The starting design is an 89-residue minibinder that lays three helices against a probable UbiX-like flavin prenyltransferase from Bacillus subtilis.

Target sequence: MKAEFKRKGGGKVKLVVGMTGATGAIFGVRLLQWLKAAGVETHLVVSPWANVTIKHETGYTLQEVEQLATYTYSHKDQAAAISSGSFDTDGMIVAPCSMKSLASIRTGMADNLLTRAADVMLKERKKLVLLTRETPLNQIHLENMLALTKMGTIILPPMPAFYNRPRSLEEMVDHIVFRTLDQFGIRLPEAKRWNGIEKQKGGA

Starting binder: NAAREKGYRYMLRIILQNLKEGIVTLEGVDEYLANFKRGVSEEGKEIKRVRKEDGLSKRNKEDIEDALEESRYYSRFLSRIKKEVYRNV

Folding the sequences together gives this model.
């Protein structure tokens, strides 16, 4: 089963994936699972707190999550390939993205590998997608999001959709993952799309 | 380190400029800093609770200590921001 994505010859799609400590570790886990199924080369960095939220929220160990990625890096490894603008990637996804990480990325405080890799995406004008999770939002959260939007970042809060009539939490999560993958042109046959009321007959 | 100091200086400059331009109020900045610091404190408490759990791997213990150091840094960072904002208003 092949997803429709990047149509250049020869090259595998290559993405950096960051997981931070906001609630929503399941979004990062499902993202990695779908990227693996789609044949995407993934470069994973997990913040220290995300290690804990992964275990508490999903029951997966960090090792199990790392087995979903092609390459993994310590958040302390500032010499990693993904810390360099010369390392060729198709972009980066941070899922979930905490408000702490949002602020660090907005301000260029690249004091760990995750925020450094995001800073590199901004400098190289590569696609950066942040699944920002916090509610309610305050003035400064919104201003940080706006500032990054003006820099070309895609702010994609993991808000559930109901137009596709999900029957489970897993379907709700997967829909958000599929909308995230859409930003990179990665289209999976499992994704339901709104085609108007009568057009869903041609889906699947 | 240099990345942390750069981020501090830039965040401070953004806050002070937004205050000068009327984009945010001093009360709004106080609420933001207080909420952020409270969140860091609650995160720190939860990190310490998890640190006491049985069966943590060596890697988990290391990541927990890194998370705690980060939490302590952000607590000091926010206090430093607040102090400098009040010196400049």
């Amino acid at each position: 089963m092949k997803a429709e994505f990047k149509r250049k010859g020869g090259g595998k799609v290559k993405l950096v994936v960051g997981m931070t400590g906001a609630t929503g570790a399941i979004f990062g886990v499902r993202l990695l699972q779908w990227l693996k199924a789609a044949g995407v080369e993934t470069h994973l960095v997990v913040s220290p707190w995300a290690n804990v939220t992964i275990k508490h929220e999903t029951g997966y160990t960090l090792q199990e999550v790392e087995q979903l990625a092609t390459y993994t890096y310590s958040h302390k490894d500032q010499a990693a390939a993904i810390s360099s603008g010369s390392f060729d990637t198709d972009g980066m996804i941070v899922a979930p993205c905490s408000m702490k990480s949002l602020a660090s990325i907005r301000t260029g405080m690249a004091d760990n590998l995750l925020t450094r890799a995001a800073d590199v995406m901004l400098k190289e004008r590569k696609k950066l997608v942040l699944l920002t999770r916090e509610t309610p939002l305050n003035q400064i959260h919104l201003e940080n999001m706006l500032a990054l939007t003006k820099m070309g970042t895609i702010i994609l809060p993991p808000m559930p959709a109901f137009y596709n009539r999900p029957r489970s939490l897993e379907e709700m999560v997967d829909h958000i993952v599929f909308r995230t993958l859409d930003q990179f042109g990665i289209r999976l046959p499992e994704a339901k799309r709104w085609n108007g009321i009568e057009k869903q007959k041609g889906g699947a | 380190n240099a990345a942390r100091e750069k981020g501090y200086r830039y965040m401070l400059r953004i806050i002070l400029q937004n205050l000068k331009e009327g984009i945010v109020t001093l009360e709004g900045v106080d609420e933001y800093l207080a909420n952020f610091k409270r969140g860091v404190s609650e995160e720190g408490k939860e990190i310490k609770r998890v640190r006491k759990e049985d069966g943590l791997s060596k890697r988990n213990k290391e990541d927990i200590e890194d998370a705690l150091e980060e939490s302590r840094y952000y607590s000091r960072f926010l206090s430093r921001i607040k102090k400098e904002v009040y010196r400049n208003v």

Helix 1 follows the target's R106 to D111 stretch, where binder R4 forms a salt bridge with D111. Helix 2 reaches from target I140 past K100 to W49 and V52. Helix 3 covers target P48, N51 and M109, and pairs charges with the target's E66, K76 and K100. Every structure and every effect on binding described here is computed, not measured. Each round mutates the best design so far, called the parent.

Round 1 makes Q17R, and predicted affinity rises slightly. In helix 1, Q17 has no stable contact with the target, while the arginine lies near target R106, a like charge that hardly explains a gain. The benefit may arise in the neighbouring binder loop, where V24 now meets target I140 and T25 hydrogen-bonds to target Q139. Q17R is carried forward.

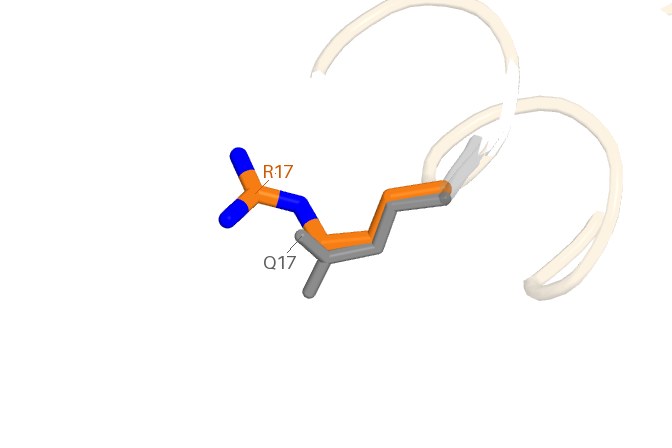
The Q17R site, with the old side chain gray and the new one orange; target residues, blue in close-ups, are too distant to appear here. Dashes in these pictures mark polar contacts in a single prediction; some don't hold up in repeat predictions, and the text doesn't count them.

Round 2 tries D66E, and predicted affinity falls. The helix 3 aspartate rests against target P48, H75 and K76, with a hydrogen bond to H75 and a salt bridge to K76. Glutamate keeps the H75 bond and reaches the K76 backbone, but loses the salt bridge and the P48 contact. The charge is the same, so the extra length is the likely problem. D66 stays.

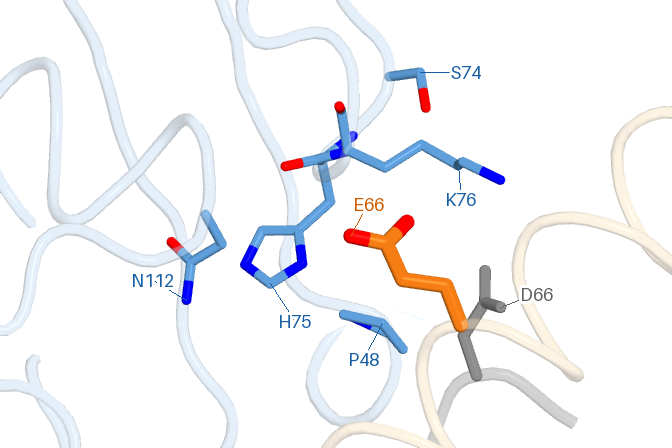
D66E among target P48, S74, H75, K76 and N112.

With N18R in round 3, predicted affinity drops. N18, in helix 1, only grazes target E143. Arginine forms a salt bridge there, but also brings positive charge near target R106, which already has binder R17 close by. Repulsion, along with the loop's lost contacts to target Q139 and I140, may outweigh the new bridge. The parent is kept.

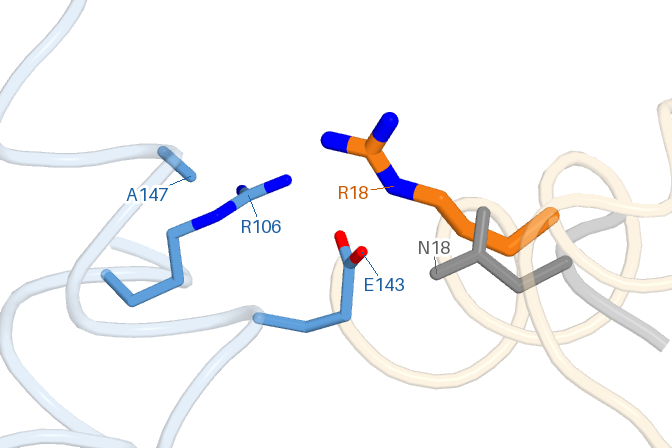
N18R with target R106, E143 and A147.

Round 4 introduces M11N, and predicted affinity falls sharply. The helix 1 methionine lies against target T107, whereas the mutant cannot be placed reliably on the target, so its contacts are unknown. A short polar amide is plausibly a poor substitute for a long nonpolar chain, and asparagine also favors helices less. M11 remains.

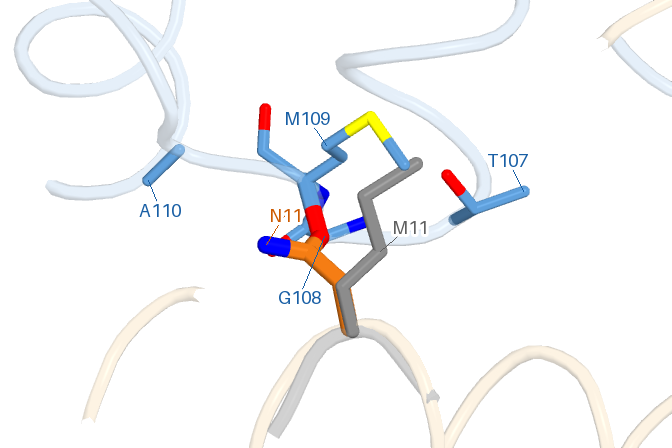
M11N near target T107, G108, M109 and A110, with the old binder laid onto the new pose.

In round 5, N60P lowers predicted affinity. The hydrogen bond from N60 to target N51 gives way to a marginal contact, and the binder loop loses contacts with target Q139 and I140. Proline lacks a backbone amide hydrogen and restricts the chain, so it may also distort helix 3. The mutation is dropped.

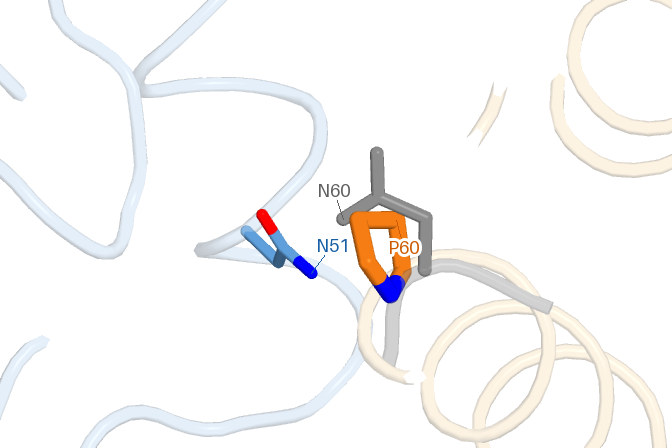
N60P beside target N51.

Round 6 combines E46K+N60D, and predicted affinity rises. In helix 2, E46 leans on target W49, while K46 has no consistent partner in this model. In helix 3, D60 only brushes target N51, to which N60 was hydrogen-bonded. These contacts do not explain the gain, and neither mutation can be credited alone. Both enter the parent.

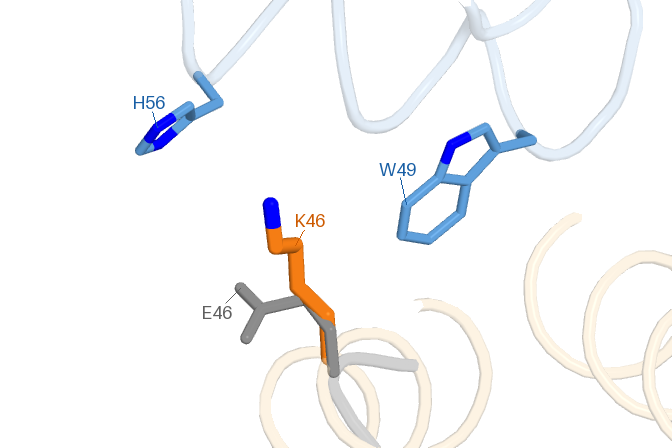
E46K with target W49 and H56.

Round 7 tests R4N, and predicted affinity falls steeply. Near the start of helix 1, R4 lies along target M109 and D111 and forms a salt bridge with the latter. With asparagine, no dependable arrangement of the complex emerges. Arginine's reach and positive charge probably anchor this end of the helix, and R4 is retained.

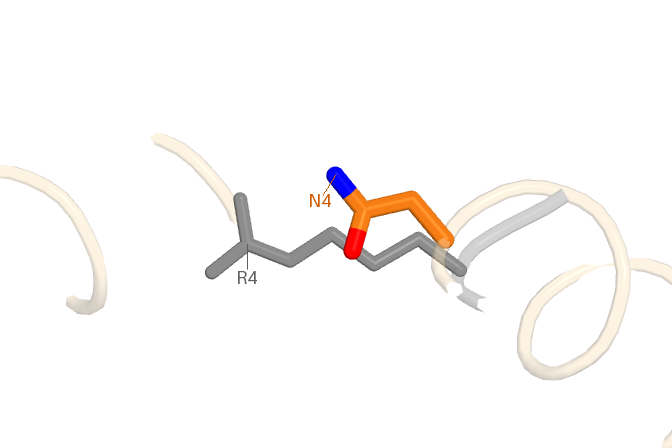
R4N, with the old binder laid onto the new pose and no target residue near enough to draw.

The mutation in round 8 is T25S, and predicted affinity goes down. In the loop after helix 1, T25 hydrogen-bonds to target Q139 through both backbone and side chain. Serine holds no lasting contact, and binder V24 leaves target Q139 and I140, although binder I23 picks up a backbone bond to Q139. Serine still has a hydroxyl, which suggests that threonine's branched shape helps position that group. T25 stays.

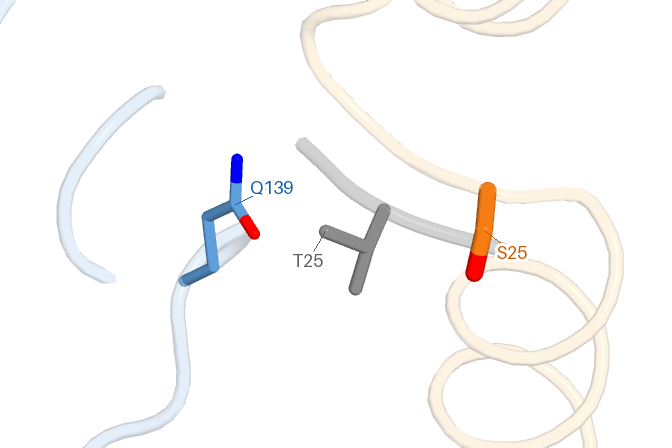
T25S next to target Q139.

Round 9 brings D63W, for which predicted affinity falls. D63, in helix 3, touches target P48 and hydrogen-bonds to N51. Tryptophan spreads over target V46, S47, P48, N51 and L62 but gives up that bond. Covering more surface is no guarantee of a better fit, and the ring may be too bulky for this partly polar patch. The parent is unchanged.

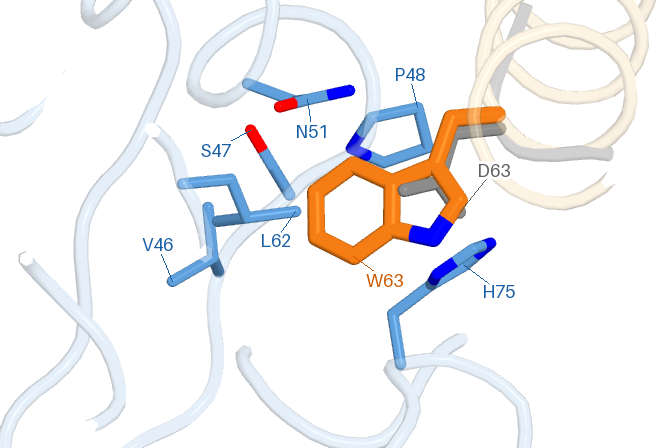
D63W among target V46, S47, P48, N51, L62 and H75.

Round 10 makes Y10Q, and predicted affinity rises markedly. Both side chains rest on target T107 from helix 1, and no contacts change elsewhere, so they leave the result unexplained. One possibility is that a slim, flexible glutamine is easier to accommodate here than a rigid aromatic ring. Y10Q joins the parent.

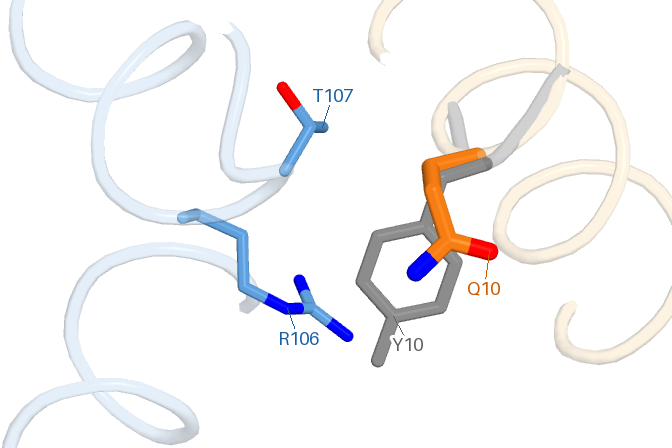
Y10Q beside target R106 and T107.

With Y74W in round 11, predicted affinity edges up. The helix 3 tyrosine sits against target K100 and M109 and hydrogen-bonds to S104. Tryptophan keeps the packing without the hydrogen bond, and binder E70 also settles against target K100. A broader ring may suit the nonpolar parts of lysine and methionine well enough to repay the lost bond. W74 is adopted.

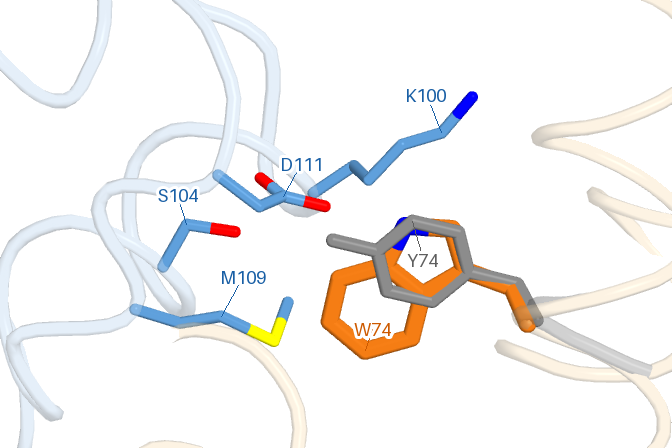
Y74W with target K100, S104, M109 and D111.

Round 12 pairs Q10K+Y32H, and predicted affinity declines. K10 touches target T107 just as Q10 does. In helix 2, Y32 lies against target N138, I140 and H141; histidine exchanges H141 for Q139 and adds a backbone hydrogen bond with N138. Other binder residues gain contacts at this patch, but V24 loses target I140 and T25 loses its bonds to target Q139. The loosened loop may be the cost, though the blame cannot be assigned to either mutation. Neither is kept.

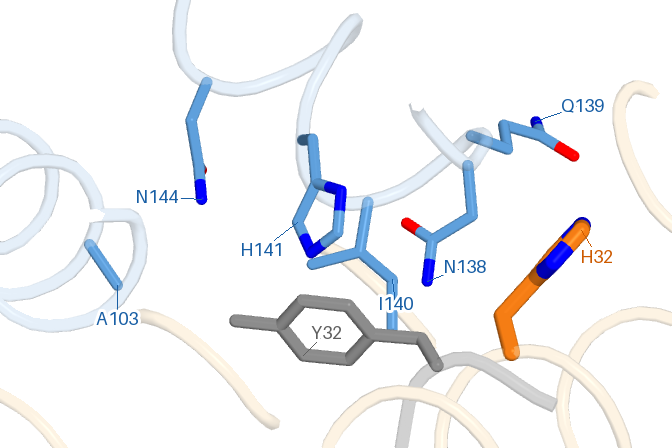
Y32H among target A103, N138, Q139, I140, H141 and N144.

In round 13, N18D leaves predicted affinity about level. In the current parent, N18 touches and hydrogen-bonds to target E143, and aspartate puts a like charge there instead. Binder D60 also loses a salt bridge that it now makes with target K55. New contacts, from binder K6 to target G108 and binder I23 to target E143, may compensate. The parent keeps N18.

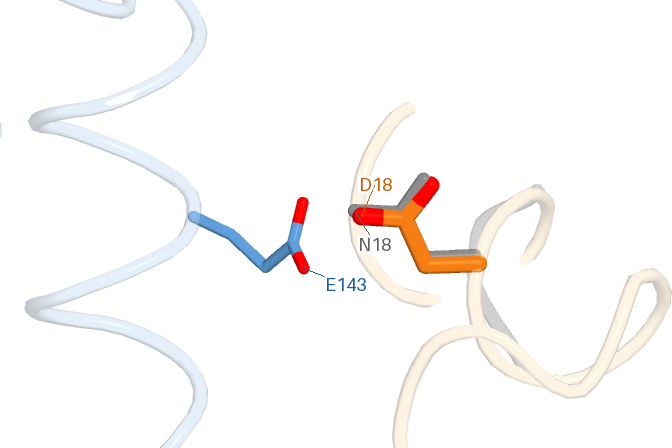
N18D facing target E143.

Round 14 tries T25L, and predicted affinity falls a long way. Leucine preserves the loop's backbone hydrogen bond to target Q139 but has no hydroxyl for the side-chain bond. Farther off, binder D60 loses its bond to target N51, and binder E70 its packing against target K100. Taken with serine, this suggests that the position needs both threonine's hydroxyl and its shape. T25 is retained.

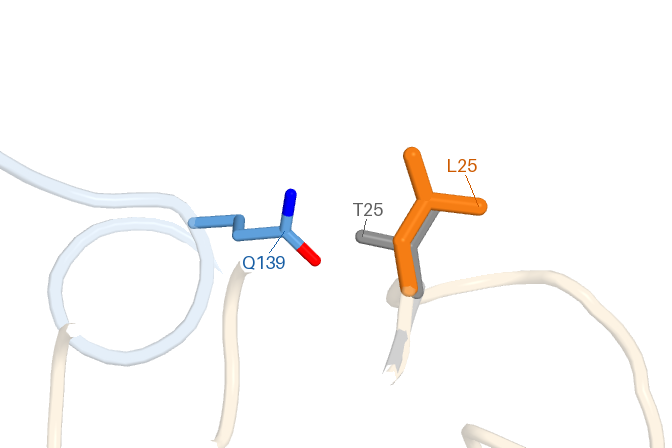
T25L next to target Q139.

Round 15 introduces D63V, with predicted affinity essentially unchanged. Valine sits against target P48 and N51 without aspartate's hydrogen bond to N51, while binder E43 gains a bond to target W49. The N51 bond thus seems dispensable at this position, making bulk the likelier reason for the tryptophan result. D63 remains in the parent.

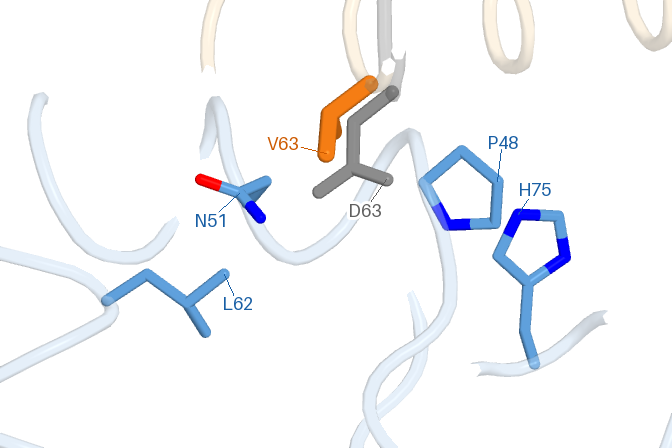
D63V with target P48, N51, L62 and H75.

After E70D in round 16, predicted affinity holds roughly steady. Both acids form a salt bridge from helix 3 to target K100, although the shorter aspartate no longer lies along the lysine and comes near the like charge of target D111. Preserving the charge pair appears to be enough. E70 stays.

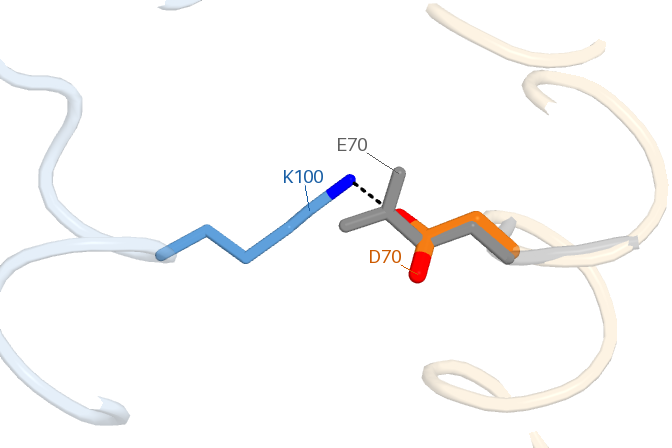
E70D beside target K100.

The best design overall is the parent from round 11, Y10Q+Q17R+E46K+N60D+Y74W, whose predicted affinity is far above that of the start.

Final binder: NAAREKGYRQMLRIILRNLKEGIVTLEGVDEYLANFKRGVSEEGKKIKRVRKEDGLSKRDKEDIEDALEESRYWSRFLSRIKKEVYRNV

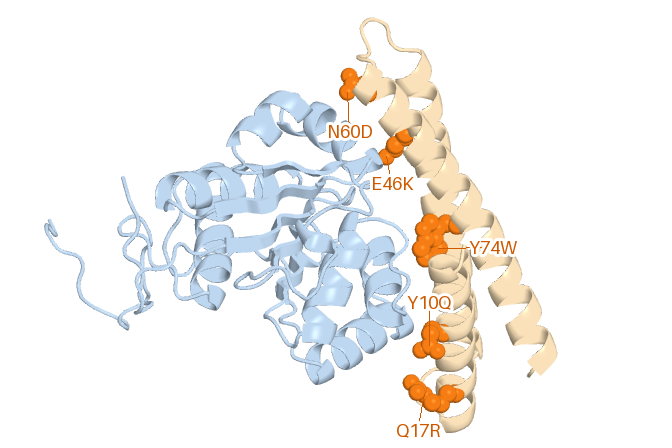
The whole final complex, with the target pale blue, the binder pale orange and the side chains that differ from the start as orange spheres.

Along the target's R106 to D111 stretch, the predictions favor a long, positive arginine at binder position 4 and methionine at 11, with asparagine very costly at either. Glutamine is much preferred to tyrosine at 10. Arginine helps slightly at 17 but hurts at 18, where asparagine or aspartate serves. At the target's N138 to H141 patch, they favor threonine at binder position 25, bonded to Q139 and supported by the packing of binder V24 and Y32.

On helix 3, the predictions favor a short acid at 66 for target H75 and K76, either acid at 70 for target K100, and a large aromatic at 74 against target K100 and M109. Position 63 can be polar or nonpolar but does better small. Binder K46 and D60 are supported only as a pair; in the final model, K46 rests on target W49 and D60 engages target N51 and K55. The changes to avoid are proline at 60, tryptophan at 63, a longer acid at 66, and serine or leucine at 25, where even a conservative swap lowers predicted affinity.